Antibody substitutions against a Methanomassiliicoccales thiamine-binding domain protein

A threonine near the end of a helix, next to an arginine, marked this site on a thiamine-binding protein domain-containing protein from Methanomassiliicoccales. A short loop, a strand and a second, charge-rich helix lay around it. All structures and binding effects described here were computed, not measured in a laboratory.

Target sequence: MNVIAEFTIIPVGVGESISPYVAECLKIVRTSGLRHELTATCTIVEGELDEVMRTILECHRKVRSMSPRVVTSIRIDDREGESDAIERKVSSVEEKAR

Starting antibody Fv: VH: EVQLQESGPGLVKPSETLSLTCTVSGDFSRQLFRNWIRQPPGRALEWMGYINYQGETEYSLSLRSRITISRDTSKNQYSLRLSSVTAADTAMYYCALMGPGFSPKGYWGQGTTVTVSS VL: DIVLTQSPSSLSASVGDRVTITCRASESLSSDFYNYLHWFQQKPGKAPKLLIYLASKLHSGVPSRFSGSGSGTDFTLTISSLQPEDFATYYCQQVKDPPFTFGQGTKLEIK

Backbone model:
Amino acid sequence: MNVIAEFTIIPVGVGESISPYVAECLKIVRTSGLRHELTATCTIVEGELDEVMRTILECHRKVRSMSPRVVTSIRIDDREGESDAIERKVSSVEEKAR
Amino acid sequence: EVQLQESGPGLVKPSETLSLTCTVSGDFSRQLFRNWIRQPPGRALEWMGYINYQGETEYSLSLRSRITISRDTSKNQYSLRLSSVTAADTAMYYCALMGPGFSPKGYWGQGTTVTVSS
Amino acid sequence: DIVLTQSPSSLSASVGDRVTITCRASESLSSDFYNYLHWFQQKPGKAPKLLIYLASKLHSGVPSRFSGSGSGTDFTLTISSLQPEDFATYYCQQVKDPPFTFGQGTKLEIK
């Protein structure tokens, strides 16, 4: 199940700079192997639903380890059909083994 | 089947730039990272760096000032440049496609020996 | 950079022996989901081959005499009954955060 997710992770009570928190999340996203994009307002990731959710949760928990409170917002776009056709990628057998 | 082959000069003079190319054949997942790993004679494996599908790079701290990894997606190739080489850079050089940390997927080239000597 | 220290650096053992190799990381390799450590076998003149991924999972085609365990900073590779073909050098690699460093290696010689 291939999805596109937008997410933000906002540390609360940590002063002016959020750059250290963004940097840690970007490291996690970059090492996930998922297609990703950092925008002015959110991080976008694309991939298999469980992999995407695990990546976002890892980011959330990392920021929470650095901050007393975290607000995480997630929007998932999960669409049958067209996404698979565009991405068809691929040997279908290997993808279906998920 | 995915296959990798390293190519480039086997002998490089000190202070010059070592340059290698990895040619990849076969279809593979975009999630695989394009790595360079080296091994000096009789010594341990040393991860050098990678470039990912999106062109983002990561390098080992000790090499960061001298290393560049780049890709040519039109030729299914990626390359290593290591500047200002010394005898310490003499090694077997491997290219490797490796999955993200949760994945067991990996493909290695045969390796190519590069000797740095005057 | 995460430093991996393997012990021992080398050892000799006989066919049929139980062998244990350790890998210690300079910081935790664990998340809530995974232990980000792989074990590789390398024979002379060959590229490394994956044996164990995520600390304890056996890679496809690898004999069941190989096993891995550990979490946090301490990890172990075990060969339960050493075979002649297990003569090789073994490396751990952390796969949590780049740079994806290797341990210094453990050379296993068969007596």

Residues are numbered sequentially along each chain.

Trial 1. Against the target, the heavy G101V + light F100M variant was predicted to perform worse than the running best, the starting design. Heavy Gly101 in CDR-H3 and light Phe100 in CDR-L3 had only grazed target Thr31. The variant had no reliable pose, leaving the loss unexplained.

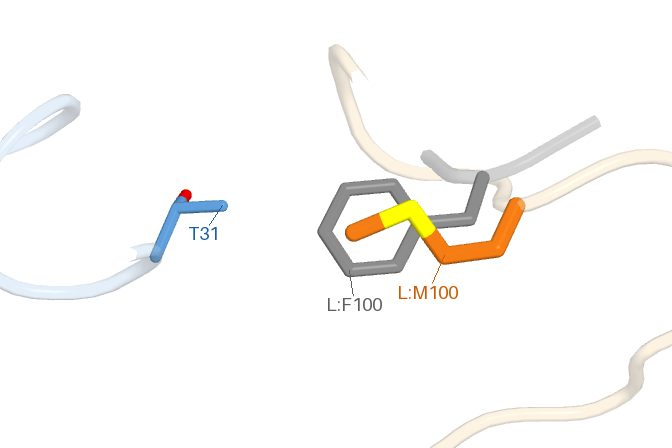
Light F100M beside target Thr31, with the old side chain gray, the new one orange and the target blue. Throughout, dashed lines are the polar contacts of just the one model drawn; the discussion ignores those that don't recur across predictions.

Trial 2. Heavy P100S + light F33W, when placed in the running best, shifted predicted binding very unfavorably. Heavy Pro100 had rested on target Ser32 and Gly33, and light Phe33, in CDR-L1, on target Arg54 and Leu57. Serine may have loosened its loop, or tryptophan crowded the helix, but no dependable pose emerged.

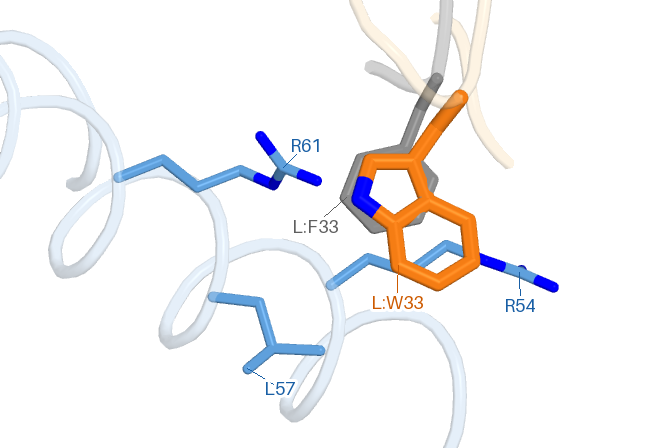
Light F33W with target Arg54, Leu57 and Arg61.

Trial 3. In the heavy Y53S + light F33I + light Y34G variant, predicted recognition of the target was poorer than in the running best. Three aromatic rings went at once, including light Tyr34, which had packed against and hydrogen-bonded to target Arg54. Lost packing was a plausible cause, though the new pose was uncertain.

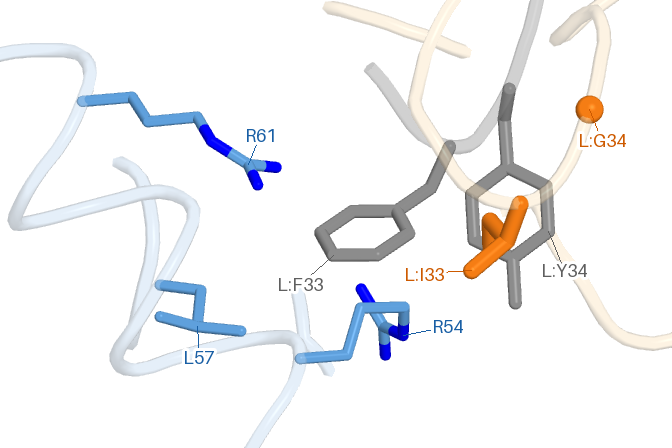
Light F33I + Y34G with target Arg54, Leu57 and Arg61.

Trial 4. Heavy Y53F + G106A yielded a binder predicted to grip the target more firmly than the running best. In CDR-H2, heavy Tyr53 had merely brushed target Arg35. In a shifted pose, phenylalanine packed against target Leu34 and Arg35, perhaps settling closer without the hydroxyl. Heavy position 106 made no steady contact before or after, but could have acted indirectly. Both substitutions were carried forward.

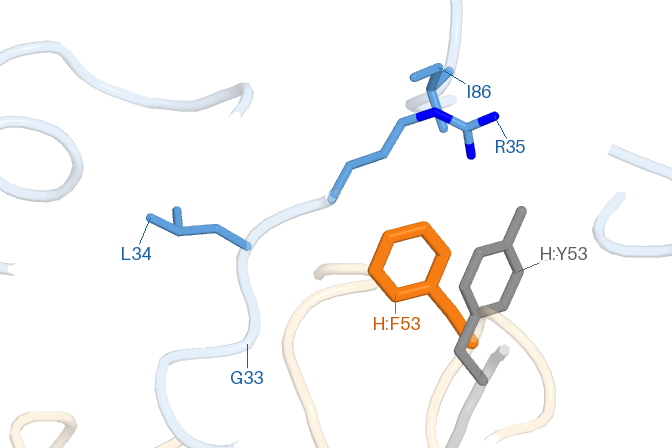
Heavy Y53F with target Gly33, Leu34, Arg35 and Ile86.

Trial 5. Judged against the running best, heavy Q31W + E58W conferred greatly diminished predicted binding. Heavy Gln31, in CDR-H1, had hydrogen-bonded to target Glu51, and heavy Glu58, in CDR-H2, had formed a salt bridge with target Arg30. Bulky, uncharged rings probably suited these polar partners poorly, although no trustworthy pose was obtained.

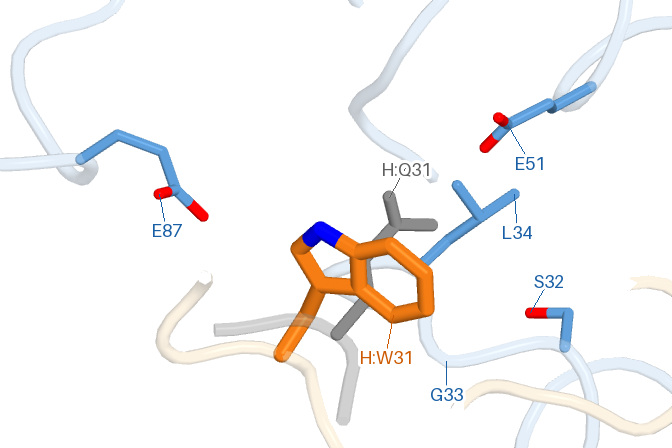
Heavy Q31W, overlaid on the earlier pose, with target Gly33, Glu51 and Glu87.

Trial 6. The heavy G26F + F33Y + F102L variant was predicted to perform far worse against the target than the running best. Heavy Phe33 had covered target Thr31 and Gly33, heavy Phe102 had leaned on target Glu51, and heavy Gly26 had made no lasting contact. With the variant's pose unresolved, no single cause could be identified.

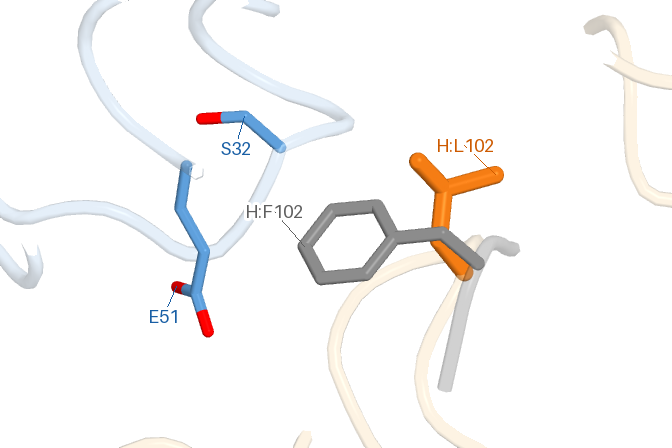
Heavy F102L, overlaid on the earlier pose, with target Ser32 and Glu51.

Trial 7. Introduced into the running best, heavy Q54R + light Y34E shifted modelled binding sharply for the worse. Heavy Gln54 had lain along target Arg35 and His36, hydrogen-bonding to the latter's backbone, so arginine there risked charge repulsion. Glutamate at light 34 might have paired with target Arg54, but sacrificed the ring's packing. No convincing pose was available to check either idea.

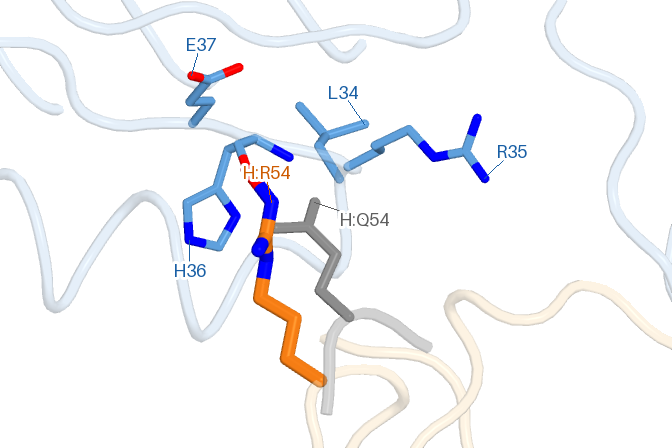
Heavy Q54R with target Leu34, Arg35, His36 and Glu37.

Trial 8. In the heavy G101L + light Y34V variant, predicted recognition was far poorer than in the running best. Heavy Leu101 found no steady partner, while light Val34 scarcely reached target Arg54 and lacked tyrosine's hydrogen bond. The pose moved, and heavy Thr57 and Glu58 both lost their bonds to target Arg30, suggesting that the disruption spread across the interface.

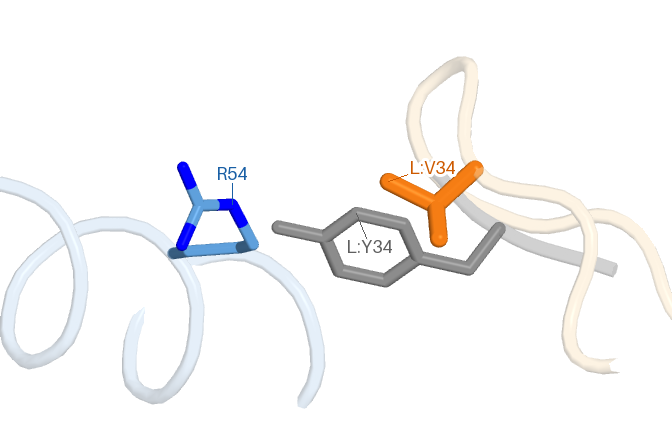
Light Y34V with target Arg54.

Trial 9. Heavy G101R + heavy S103H + light F100W gave a binder expected to hold the target more firmly than the running best. Where glycine had offered almost nothing, heavy Arg101 hydrogen-bonded to target Thr31, packed on target Ser32 and formed a salt bridge with target Glu58. A long, positive side chain apparently suited a spot where leucine had found no purchase. Light Trp100 now packed on target Thr31, and heavy His103 grazed target Glu51, although heavy Glu58 lost its salt bridge. All three were kept, their individual contributions unknown.

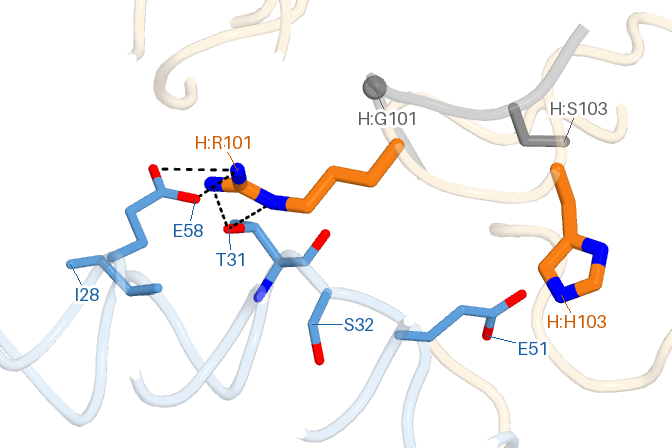
Heavy G101R + S103H with target Ile28, Thr31, Ser32, Glu51 and Glu58.

Trial 10. Compared with the running best, heavy F33L + light D32I + light P98V conferred diminished predicted binding. Heavy Leu33 kept target Thr31 but lost target Gly33. Light Ile32 still packed on target Arg61, without aspartate's salt bridge, and light Val98 met target Lys27 where proline had met Thr31. Thinner coverage around that threonine may have outweighed the return of heavy Glu58's salt bridge.

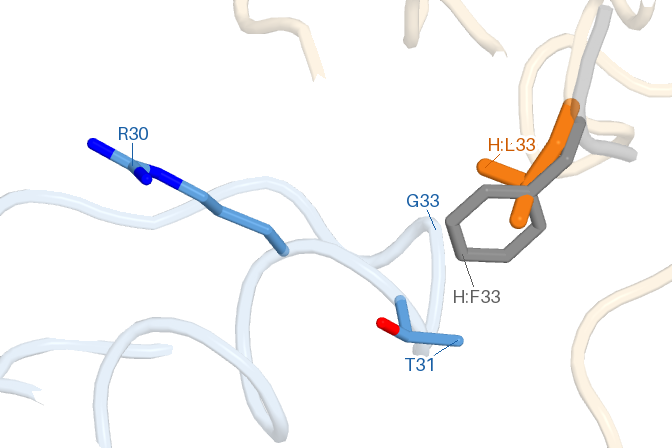
Heavy F33L with target Arg30, Thr31 and Gly33, the old binder overlaid on the new pose.

Trial 11. Against the target, the light D32I + H59D variant was predicted to outperform the running best. Light Ile32 traded the salt bridge with target Arg61 for packing on both Leu57 and Arg61. Light Ser31 gained a hydrogen bond to target Glu58, and heavy Glu58 again paired with target Arg30. Exposed salt bridges often contribute little, so the trade may have paid, though light Asp59, which made no steady contact, could also have helped. Both were carried forward, suggesting that isoleucine's companions had caused the previous trial's loss.

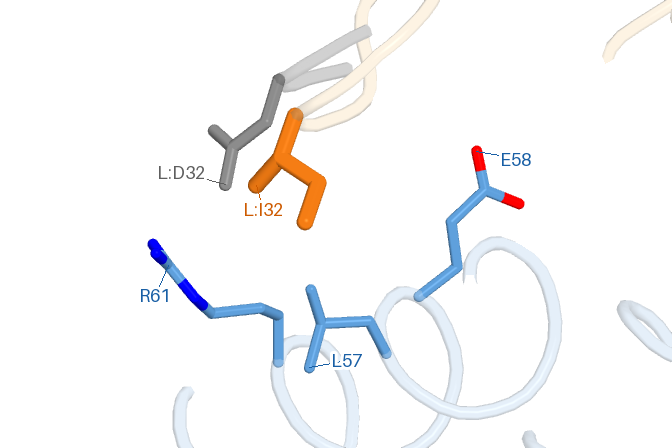
Light D32I with target Leu57, Glu58 and Arg61.

Trial 12. Heavy Q31R + heavy F33L + light P98V, when placed in the running best, left predicted binding about where it was. Heavy Arg31 replaced glutamine's hydrogen bond to target Glu51 with a salt bridge and bonded to the backbone of target Gly33. Heavy Leu33 lost Gly33, however, and light Val98 only skimmed target Thr31. Gains and losses seemingly cancelled, and none of the substitutions was kept.

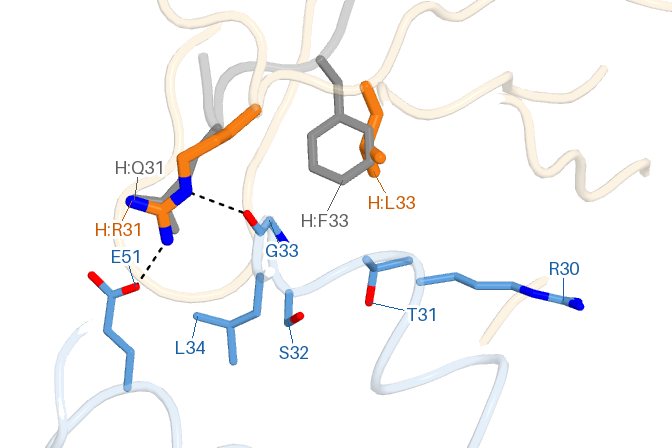
Heavy Q31R + F33L with target Thr31, Gly33 and Glu51.

Trial 13. In the heavy Q31R + light P98V variant, modelled recognition was poorer than in the running best. Heavy Arg31 made only glancing contacts and missed target Glu51, light Val98 again skimmed target Thr31, and heavy Glu58's salt bridge disappeared. Only heavy F33L separated this variant from the previous one, so leucine helped in this setting, perhaps by letting the arginine reach its partner.

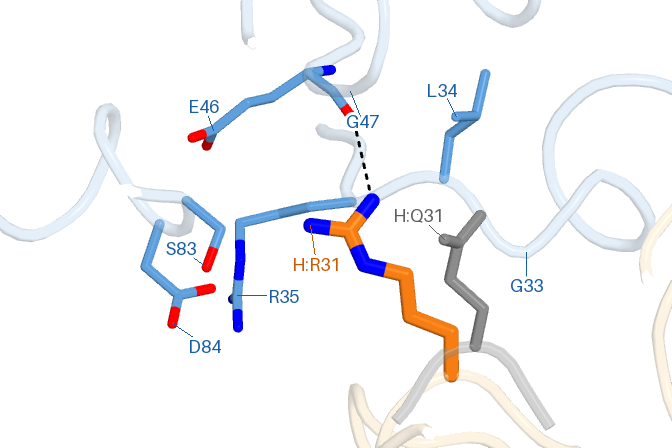
Heavy Q31R with target Gly33, Leu34, Glu46 and Gly47.

Trial 14. Heavy H103F + light F33L yielded a binder predicted to grip far less firmly than the running best. Light Phe33 had spanned target Arg54, Leu57 and Glu58, whereas leucine just brushed target Arg61. Light Ser31 also let go of target Glu58. Since heavy position 103 gave up only a faint contact, the missing light-chain ring seemed the likelier cause.

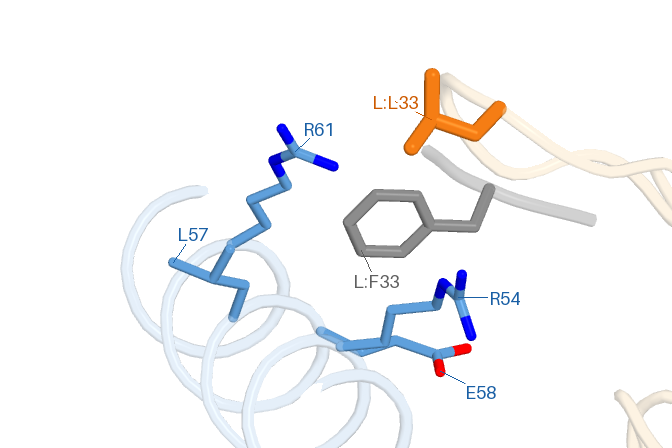
Light F33L with target Arg54, Leu57, Glu58 and Arg61.

Trial 15. Judged against the running best, heavy G55D + light N35S + light P98V reduced predicted binding. Neither heavy 55 nor light 35 steadily touched the target before or after. Light Val98 again fell short of proline's packing on target Thr31, and light Ile32 slipped off target Leu57. Either loss could have mattered, as could altered loop shapes.

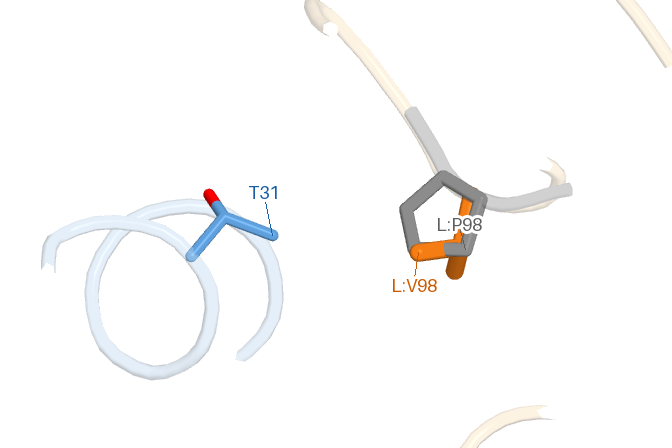
Light P98V with target Thr31.

The best design overall came from trial 11 and was predicted to bind far better than the start, with a confidently modelled interface. It carried heavy Y53F + G101R + S103H + G106A and light D32I + H59D + F100W.

Final sequence: VH: EVQLQESGPGLVKPSETLSLTCTVSGDFSRQLFRNWIRQPPGRALEWMGYINFQGETEYSLSLRSRITISRDTSKNQYSLRLSSVTAADTAMYYCALMGPRFHPKAYWGQGTTVTVSS VL: DIVLTQSPSSLSASVGDRVTITCRASESLSSIFYNYLHWFQQKPGKAPKLLIYLASKLDSGVPSRFSGSGSGTDFTLTISSLQPEDFATYYCQQVKDPPWTFGQGTKLEIK

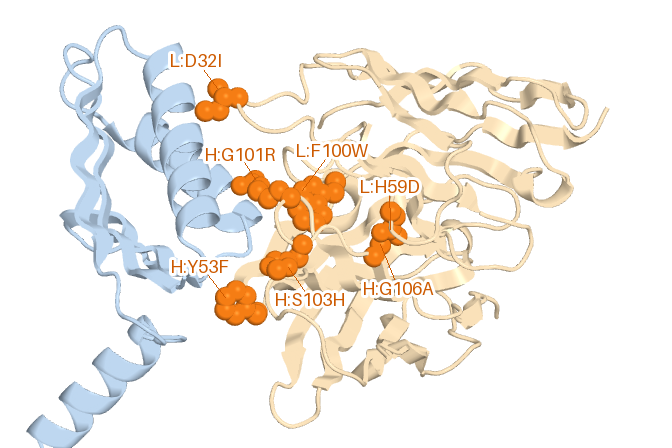
The final complex, with the target pale blue, the binder pale orange and side chains that differ from the start as orange spheres.

For this target, the predictions favored rings around target Thr31, supplied by heavy Phe33, light Pro98 and light Trp100, with heavy Arg101 bonding to it and reaching target Glu58. Target Arg30 suited the acidic heavy Glu56 and Glu58, while target Glu51 and His36 took hydrogen bonds from heavy Gln31 and Gln54. Nonpolar side chains were favored elsewhere: heavy Phe53 and Phe102 at target Leu34, and light Ile32 and Phe33 at target Leu57 and its neighboring arginines. Light Ser31 and Tyr36 supplied hydroxyls for target Glu58.

The predictions argued against replacing light Phe33, Tyr34 or Pro98, putting tryptophans at heavy 31 and 58, or placing arginine at heavy 54. Because every trial combined substitutions, these cautions applied more firmly to the combinations than to any single position.